The target was the Na+-translocating membrane potential-generating system MpsC domain-containing protein from Paenibacillus oryzisoli.

Target sequence: MKREVGFNEILRKIRKDLFGKGPERIHTKFVDNMAVSILYGNMTHSEKFMSQHENGRQMIDEARTKWIRTICLGDDYKPILERYMTNKLVHTFLDFKIEEDMAVSVLVFENKIDLD

Starting nanobody (VHH), numbered sequentially along the chain: QVQLVESGGGLVQAGGSLRLSCAVSGRSISLAVFGWFRQAPGKEREFVAGIIWIDGKTYVADSAKGRFTISRDNAKNSVYLQMDSLKPEDTALYYCAALVPPRNTDDDEGSVELYWGQGTQVTVSS

Predicted complex (target, then binder):
Amino acid sequence: MKREVGFNEILRKIRKDLFGKGPERIHTKFVDNMAVSILYGNMTHSEKFMSQHENGRQMIDEARTKWIRTICLGDDYKPILERYMTNKLVHTFLDFKIEEDMAVSVLVFENKIDLD
Amino acid sequence: QVQLVESGGGLVQAGGSLRLSCAVSGRSISLAVFGWFRQAPGKEREFVAGIIWIDGKTYVADSAKGRFTISRDNAKNSVYLQMDSLKPEDTALYYCAALVPPRNTDDDEGSVELYWGQGTQVTVSS
Repeated sequence: MKREVGFNEILRKIRKDLFGKGPERIHTKFVDNMAVSILYGNMTHSEKFMSQHENGRQMIDEARTKWIRTICLGDDYKPILERYMTNKLVHTFLDFKIEEDMAVSVLVFENKIDLD
Repeated sequence: QVQLVESGGGLVQAGGSLRLSCAVSGRSISLAVFGWFRQAPGKEREFVAGIIWIDGKTYVADSAKGRFTISRDNAKNSVYLQMDSLKPEDTALYYCAALVPPRNTDDDEGSVELYWGQGTQVTVSS
């Protein structure tokens, strides 16, 4: 099994636990010590409703980032990802393009990611 | 469960002011996002203002910018909409809404849920 497949399933599980819905599609590439992921189809129906206009979209965009930082970077989920990767997560970069329902993350690990 | 109860609506002359309140009860709301929406007769419900509870960052629709201010009070578990320089076009039923991420995974019932209050009427006369 490719390491990217298991990595994506962990990301999907985390997002489902946090938001009640996981992304519909995830693409991940490992580059040295970085995991670069693009996630599509993230938004719930309620969030789509709140995002109908510009200010609501900006609000939901920021709220998702804060929810991920507060919960996913905390004690509940970070160890699960680190155990699977056998690698310590040291930095996280996140952005969300709400118009395309597209999230991007760059997870920076302490050591080079083993492709096997 | 989250419950929202609006108050503070009424009849006011153009150019006047009103302050709407939304009392919040139920489970922890530290991660919630709150918004005020309004619906005039024959029109769709539209966003007026929103606030992210944890850090208090606010968002105001262009039609209300400079006139309306959203705020929160942690001690009273309440969200407020201060409406100044009111116009007849502001006449509508005003709703408080909360978008609350799930935290409980035991039931596997979770989705980011949107809760609504009953609404409070604002009428601005010429």

All structures and binding outcomes described here were computational predictions, and none was measured.

The first variant was I51→V, in the binder's CDR2, where isoleucine only grazed target M59. It scored level with the starting design, which remained the working design. Valine was just as marginal a neighbor of M59, and binder V112 lost its contact with target E47. Removing one carbon from a hydrophobic side chain so little involved with the target apparently mattered little.

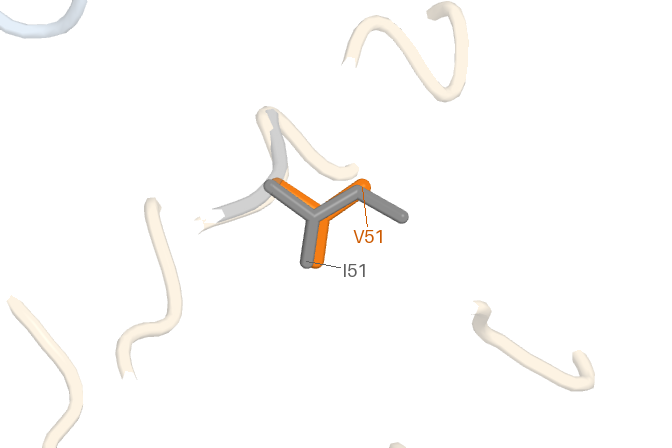
I51→V, with the old side chain in gray and the new one in orange; target residues, blue in these close-ups, are too distant to be drawn here. The close-ups each come from a single predicted structure, whose polar contacts are dashed; the discussion ignores those that don't recur across predictions.

L31→Y changed a CDR1 leucine that rested against target W67 and I71 and hydrogen-bonded to W67 through its backbone. The variant scored about the same as the working design and was not kept. Tyrosine preserved those interactions, while binder L99 gained target M50 and binder V112 lost target E47. The position seemed to have room for a ring but to gain nothing from it.

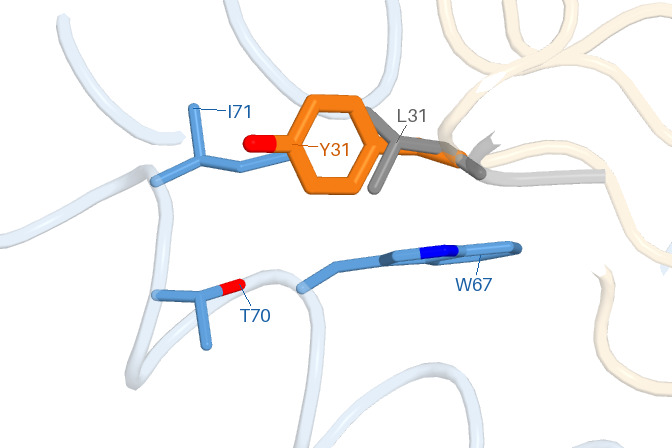
L31→Y beside target W67, T70 and I71.

L31→I replaced the same leucine, with its contacts to target W67 and I71, by its isomer. This variant scored below the working design and was dropped. It could not be placed reliably on the target, so there were no new contacts to read. Isoleucine branches closer to the backbone than leucine or tyrosine does, which may have disturbed the shape of CDR1.

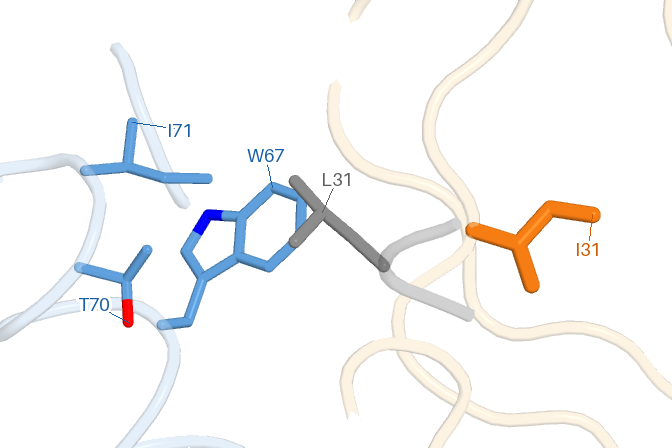
L31→I with target W67, T70 and I71.

In CDR3, L114→Y put an aromatic ring in place of a leucine that lay against target F49 and M50. The result scored below the working design, and leucine stayed. The prediction gave no dependable binding arrangement. Binder F37 also met both of these helix residues, and binder W116 met F49, so a larger, more rigid side chain may not have fitted into the hydrophobic cluster.

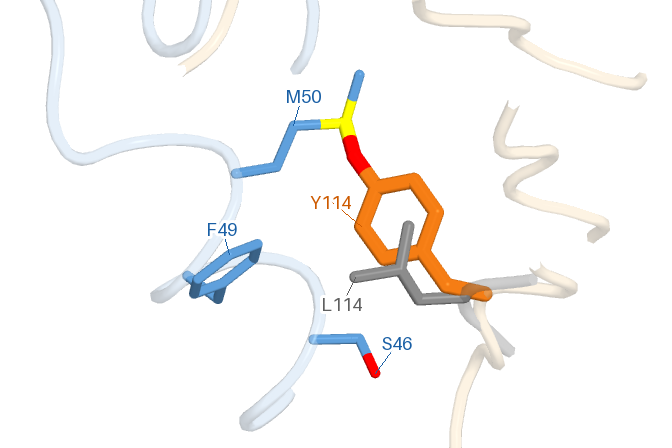
L114→Y near target S46, F49 and M50.

V112→I lengthened a CDR3 valine that touched target F19, T44, E47 and W67. Its backbone hydrogen-bonded to the backbone of F19 and also to target S46. The variant scored above the working design and took its place. Isoleucine kept the same packing partners and the bond to F19, though the bond to S46 disappeared. With no new partner to explain the gain, a plausible reading was that the extra carbon filled the space between them more snugly.

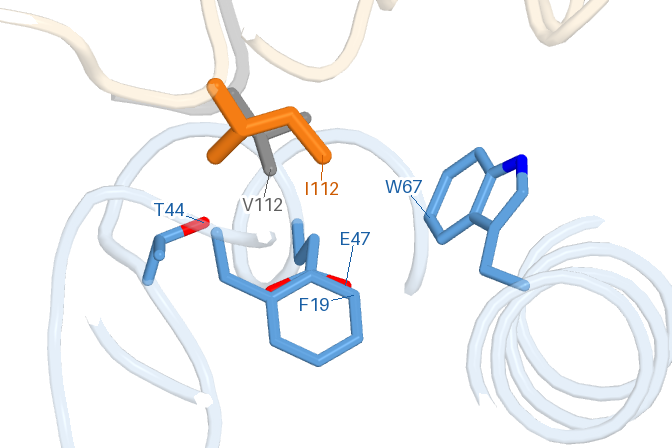
V112→I among target F19, T44, E47 and W67.

D108→G removed a CDR3 aspartate that had no lasting contact with the target. It scored on a par with the working design, now carrying I112, and was set aside. Glycine did not engage the target either. In this background, losing a negative charge and loosening the backbone made no evident difference.

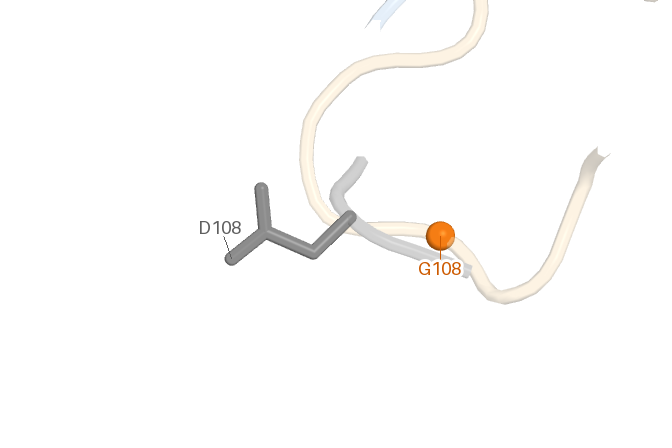
D108→G, with the old binder overlaid on the new pose and no target residue near enough to draw.

V33→G stripped the side chain from a CDR1 valine that sat against target M59 and W67. This variant scored far below the working design and was discarded. No trustworthy complex emerged. Glycine probably left a gap against these hydrophobic helix residues, and its flexibility may also have unsettled the end of CDR1.

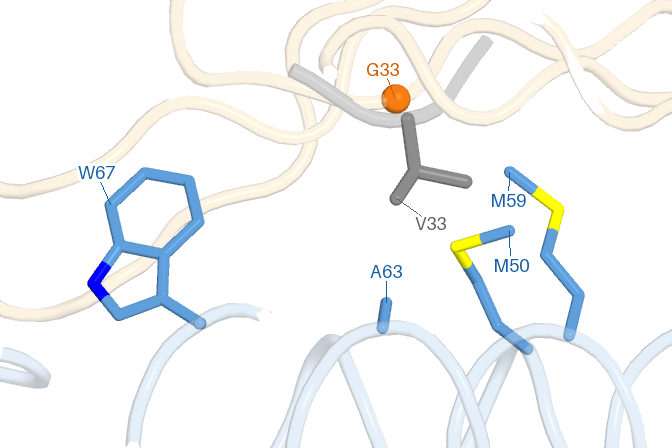
V33→G with target M50, M59, A63 and W67.

P101→W exchanged a CDR3 proline, whose contact was with target W67, for the largest aromatic side chain. The variant scored above the working design and succeeded it. Tryptophan kept W67, reached target F19, E47, I60 and A63, and hydrogen-bonded to E47. It seemed to fill a mostly hydrophobic hollow between helices, where its ring NH could find a polar partner.

The neighboring loops adjusted as well. Binder I54 gained target W67, while binder V33 lost it, and binder L31 gave up both its backbone bond to W67 and its contact with target I71. The new packing apparently outweighed those losses.

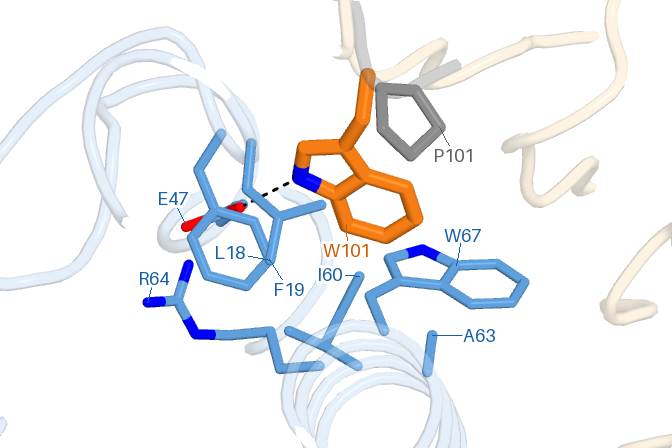
P101→W amid target F19, E47, I60, A63 and W67.

L31→N introduced a polar amide in CDR1, where the leucine by then touched only target W67. It scored even with the working design, which held I112 and W101, and was not adopted. Asparagine still lay against W67, and binder K57 and Y59 picked up a contact and a hydrogen bond, respectively, with target E62. Position 31 therefore did not appear to need a hydrophobic residue. Like leucine and tyrosine, asparagine lacks isoleucine's branch next to the backbone.

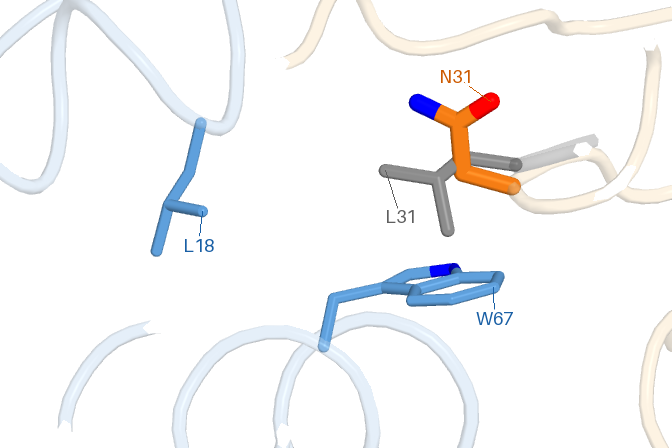
L31→N near target L18 and W67.

I51→K placed a positive charge at the CDR2 position that just brushed target M59. The variant scored far below the working design and was rejected. Its position on the target was too uncertain to interpret. This isoleucine usually points into a nanobody's core, so burying a charge may have disrupted the support for CDR2, whereas the hydrophobic valine had been tolerated.

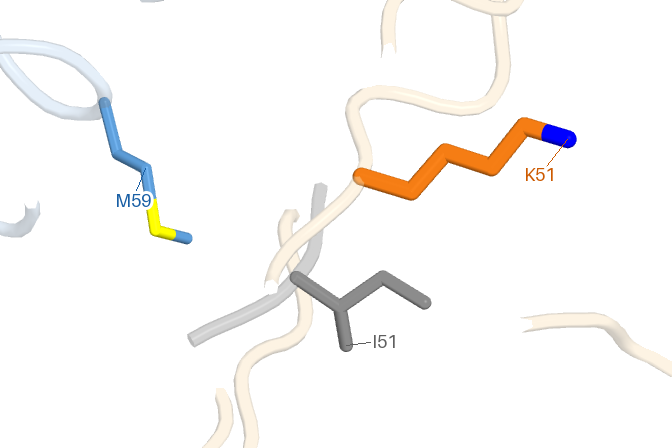
I51→K with target M59.

L114→Q made a polar replacement for the CDR3 leucine, which then contacted target S46, F49 and M50. It scored far below the working design, so leucine was retained. Glutamine hydrogen-bonded to S46 and still touched S46 and F49, but no longer M50. Elsewhere, binder I52 lost target M59, while binder Y59, L99 and I112 gained target E62, M50 and T44, respectively. The new hydrogen bond was probably poor compensation for putting an amide into a hydrophobic cluster. Together with the tyrosine result, this suggested a need for a nonpolar side chain of about leucine's size.

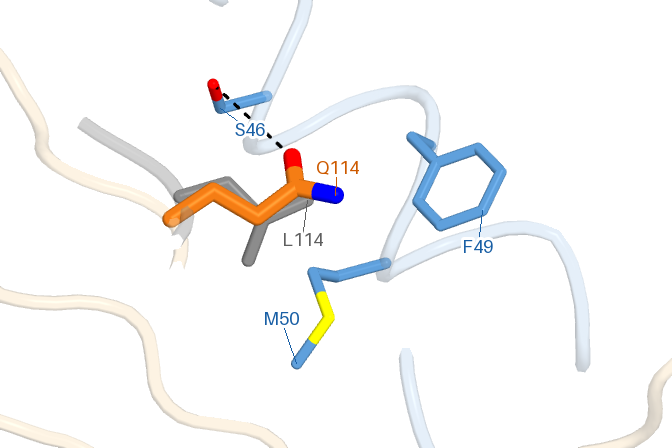
L114→Q beside target S46, F49 and M50.

F34→Y added a hydroxyl to a CDR1 phenylalanine that had only a glancing contact with target M59. The variant scored below the working design and was left behind. Tyrosine was equally peripheral, and binder I54 lost its contact with target W67. Because this position typically faces the nanobody's interior, the hydroxyl may have shifted the loops from within.

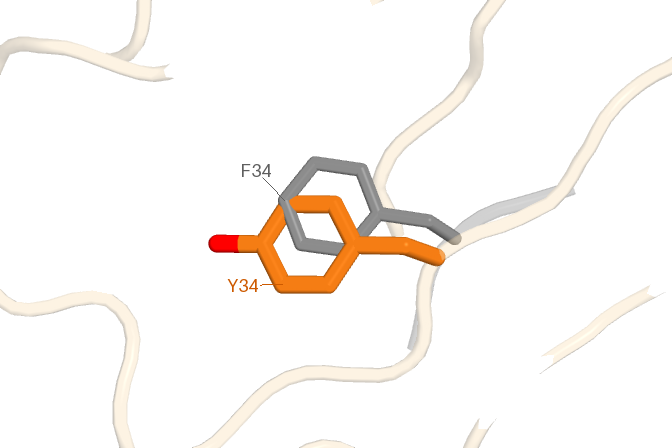
F34→Y, with no target residue close enough to appear.

V33→R put a long, charged side chain in place of the CDR1 valine, which at this stage rested on target M59. The design scored far below the working design, and valine remained. As with glycine, the binder found no convincing placement. Arginine would probably have been crowded and poorly solvated against this hydrophobic stretch of helix. The two replacements pointed to a site suited to a small nonpolar side chain.

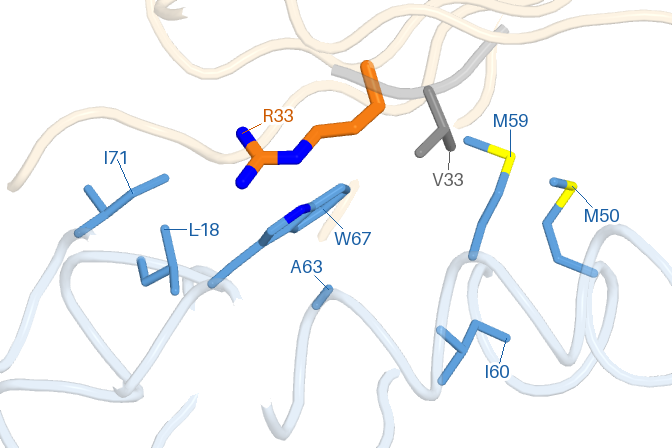
V33→R with target residues including M50, M59, A63 and W67.

L99→M substituted an unbranched side chain for a CDR3 leucine that met target S46 and E47. This variant scored below the working design and was not carried forward. Methionine kept both partners and extended to target M50 and I60, while binder D55 came close to the like-charged target E62. That repulsion, or the cost of ordering a more flexible side chain, may have outweighed the wider reach.

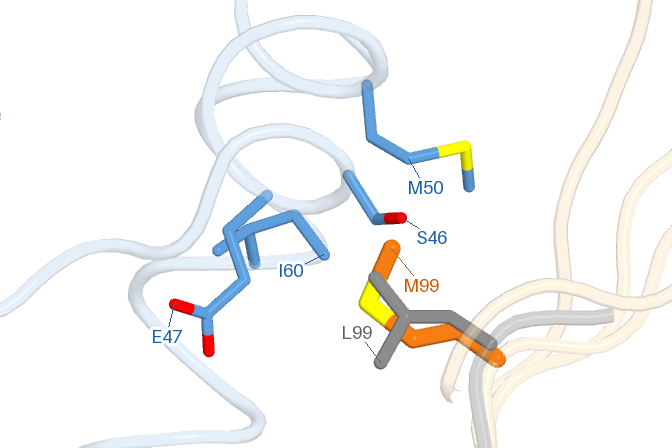
L99→M among target S46, E47, M50 and I60.

P102→I replaced a CDR3 proline that lay against target F19 and G20. It scored below the working design, and proline was kept. Isoleucine made no persistent contact with the target, and the adjacent binder W101 lost target A63 and W67. Binder K57 and L99 gained target E62 and M50, respectively, but this did not make up the difference. The proline ring probably held the loop in a shape that seated the tryptophan.

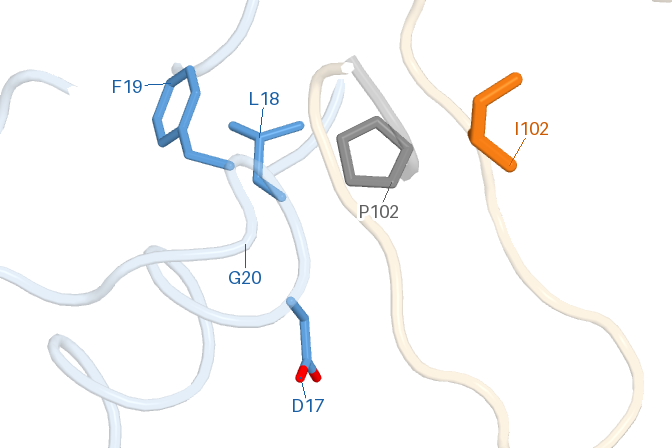
P102→I near target D17, L18, F19 and G20.

D108→G was tried again, now with W101 present, and the CDR3 aspartate still had no stable target contact. The variant scored above the working design and replaced it. Glycine itself stayed clear of the target, but binder P102 gained target L18, binder R103 formed a hydrogen bond with L18 from backbone to backbone, and binder L31 regained target I71. Added flexibility or the loss of the charge may have let CDR3 settle closer. Since the same replacement had been neutral earlier, its benefit appeared to depend on the tryptophan.

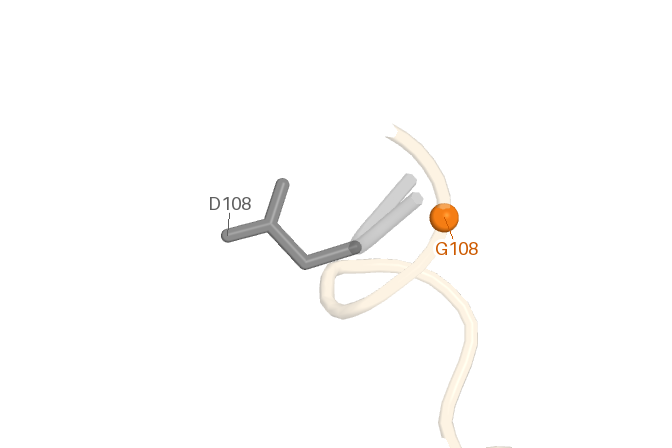
D108→G, with no target residue within drawing range.

E109→G removed the neighboring CDR3 glutamate, which likewise had no sustained contact with the target. The variant scored below the working design, now carrying G108, and was dropped. Glycine made no steady contact either, so the contacts did not explain the decline. Extending the run of glycines may have left the loop too mobile.

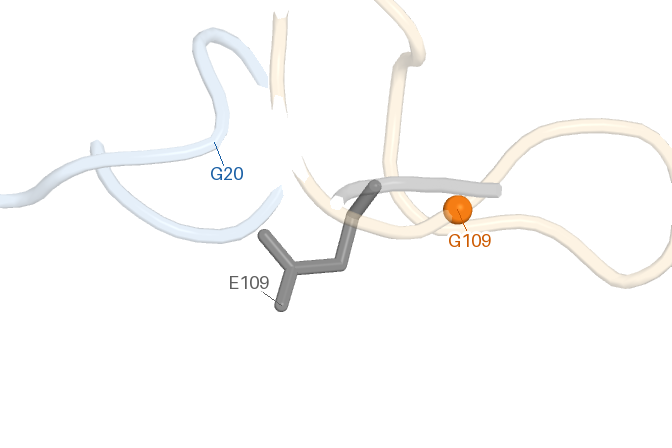
E109→G near target G20.

The best design overall carried P101→W + D108→G + V112→I, all in CDR3. It scored far above the starting design, and its predicted interface was of moderate confidence.

Final sequence: QVQLVESGGGLVQAGGSLRLSCAVSGRSISLAVFGWFRQAPGKEREFVAGIIWIDGKTYVADSAKGRFTISRDNAKNSVYLQMDSLKPEDTALYYCAALVWPRNTDDGEGSIELYWGQGTQVTVSS

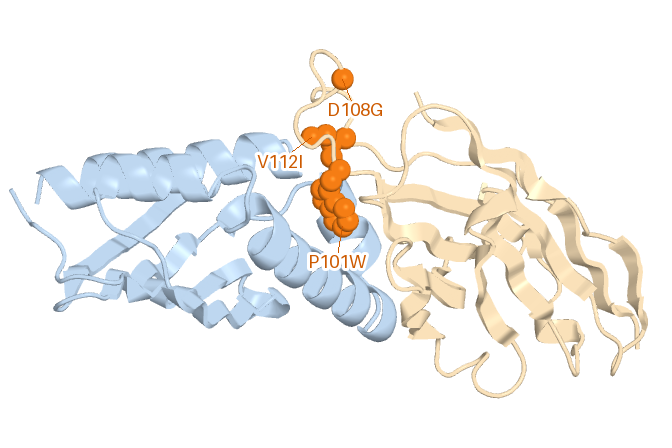
The whole final complex, with the target in pale blue, the binder in pale orange and the side chains that differ from the start as orange spheres.

Against this target, the predictions favored well-fitted hydrophobic packing on its helices. Binder position 101 did better with tryptophan, which spanned target F19, I60, A63 and W67 and hydrogen-bonded to E47. Proline was preferred at 102, beside target L18 and F19, and isoleucine at 112, although it touched only target T44 in the final model. Glycine at 108 helped once the tryptophan was present, accompanied by a backbone bond from binder R103 to target L18.

The predictions also favored keeping compact aliphatic side chains at binder V33 against target M59, L99 against target S46 and E47, and L114 against target F49 and M50. Binder F37 and W116 completed the cluster around F49, and binder F47, I52, I54 and Y59 covered the stretch from target H53 to W67. Salt bridges joined binder D55, K57 and R103 to target K66, E62 and D76, respectively. None of these supporting residues was varied, so their importance remained untested.

Binder position 31 tolerated tyrosine or asparagine, but not isoleucine. The predictions argued against glycine or arginine at 33, a bulky or polar residue at 114, methionine at 99, isoleucine at 102 and a further glycine at 109. They also disfavored adding a charge or a hydroxyl at the probably inward-facing positions 51 and 34, respectively, even though these hardly met the target.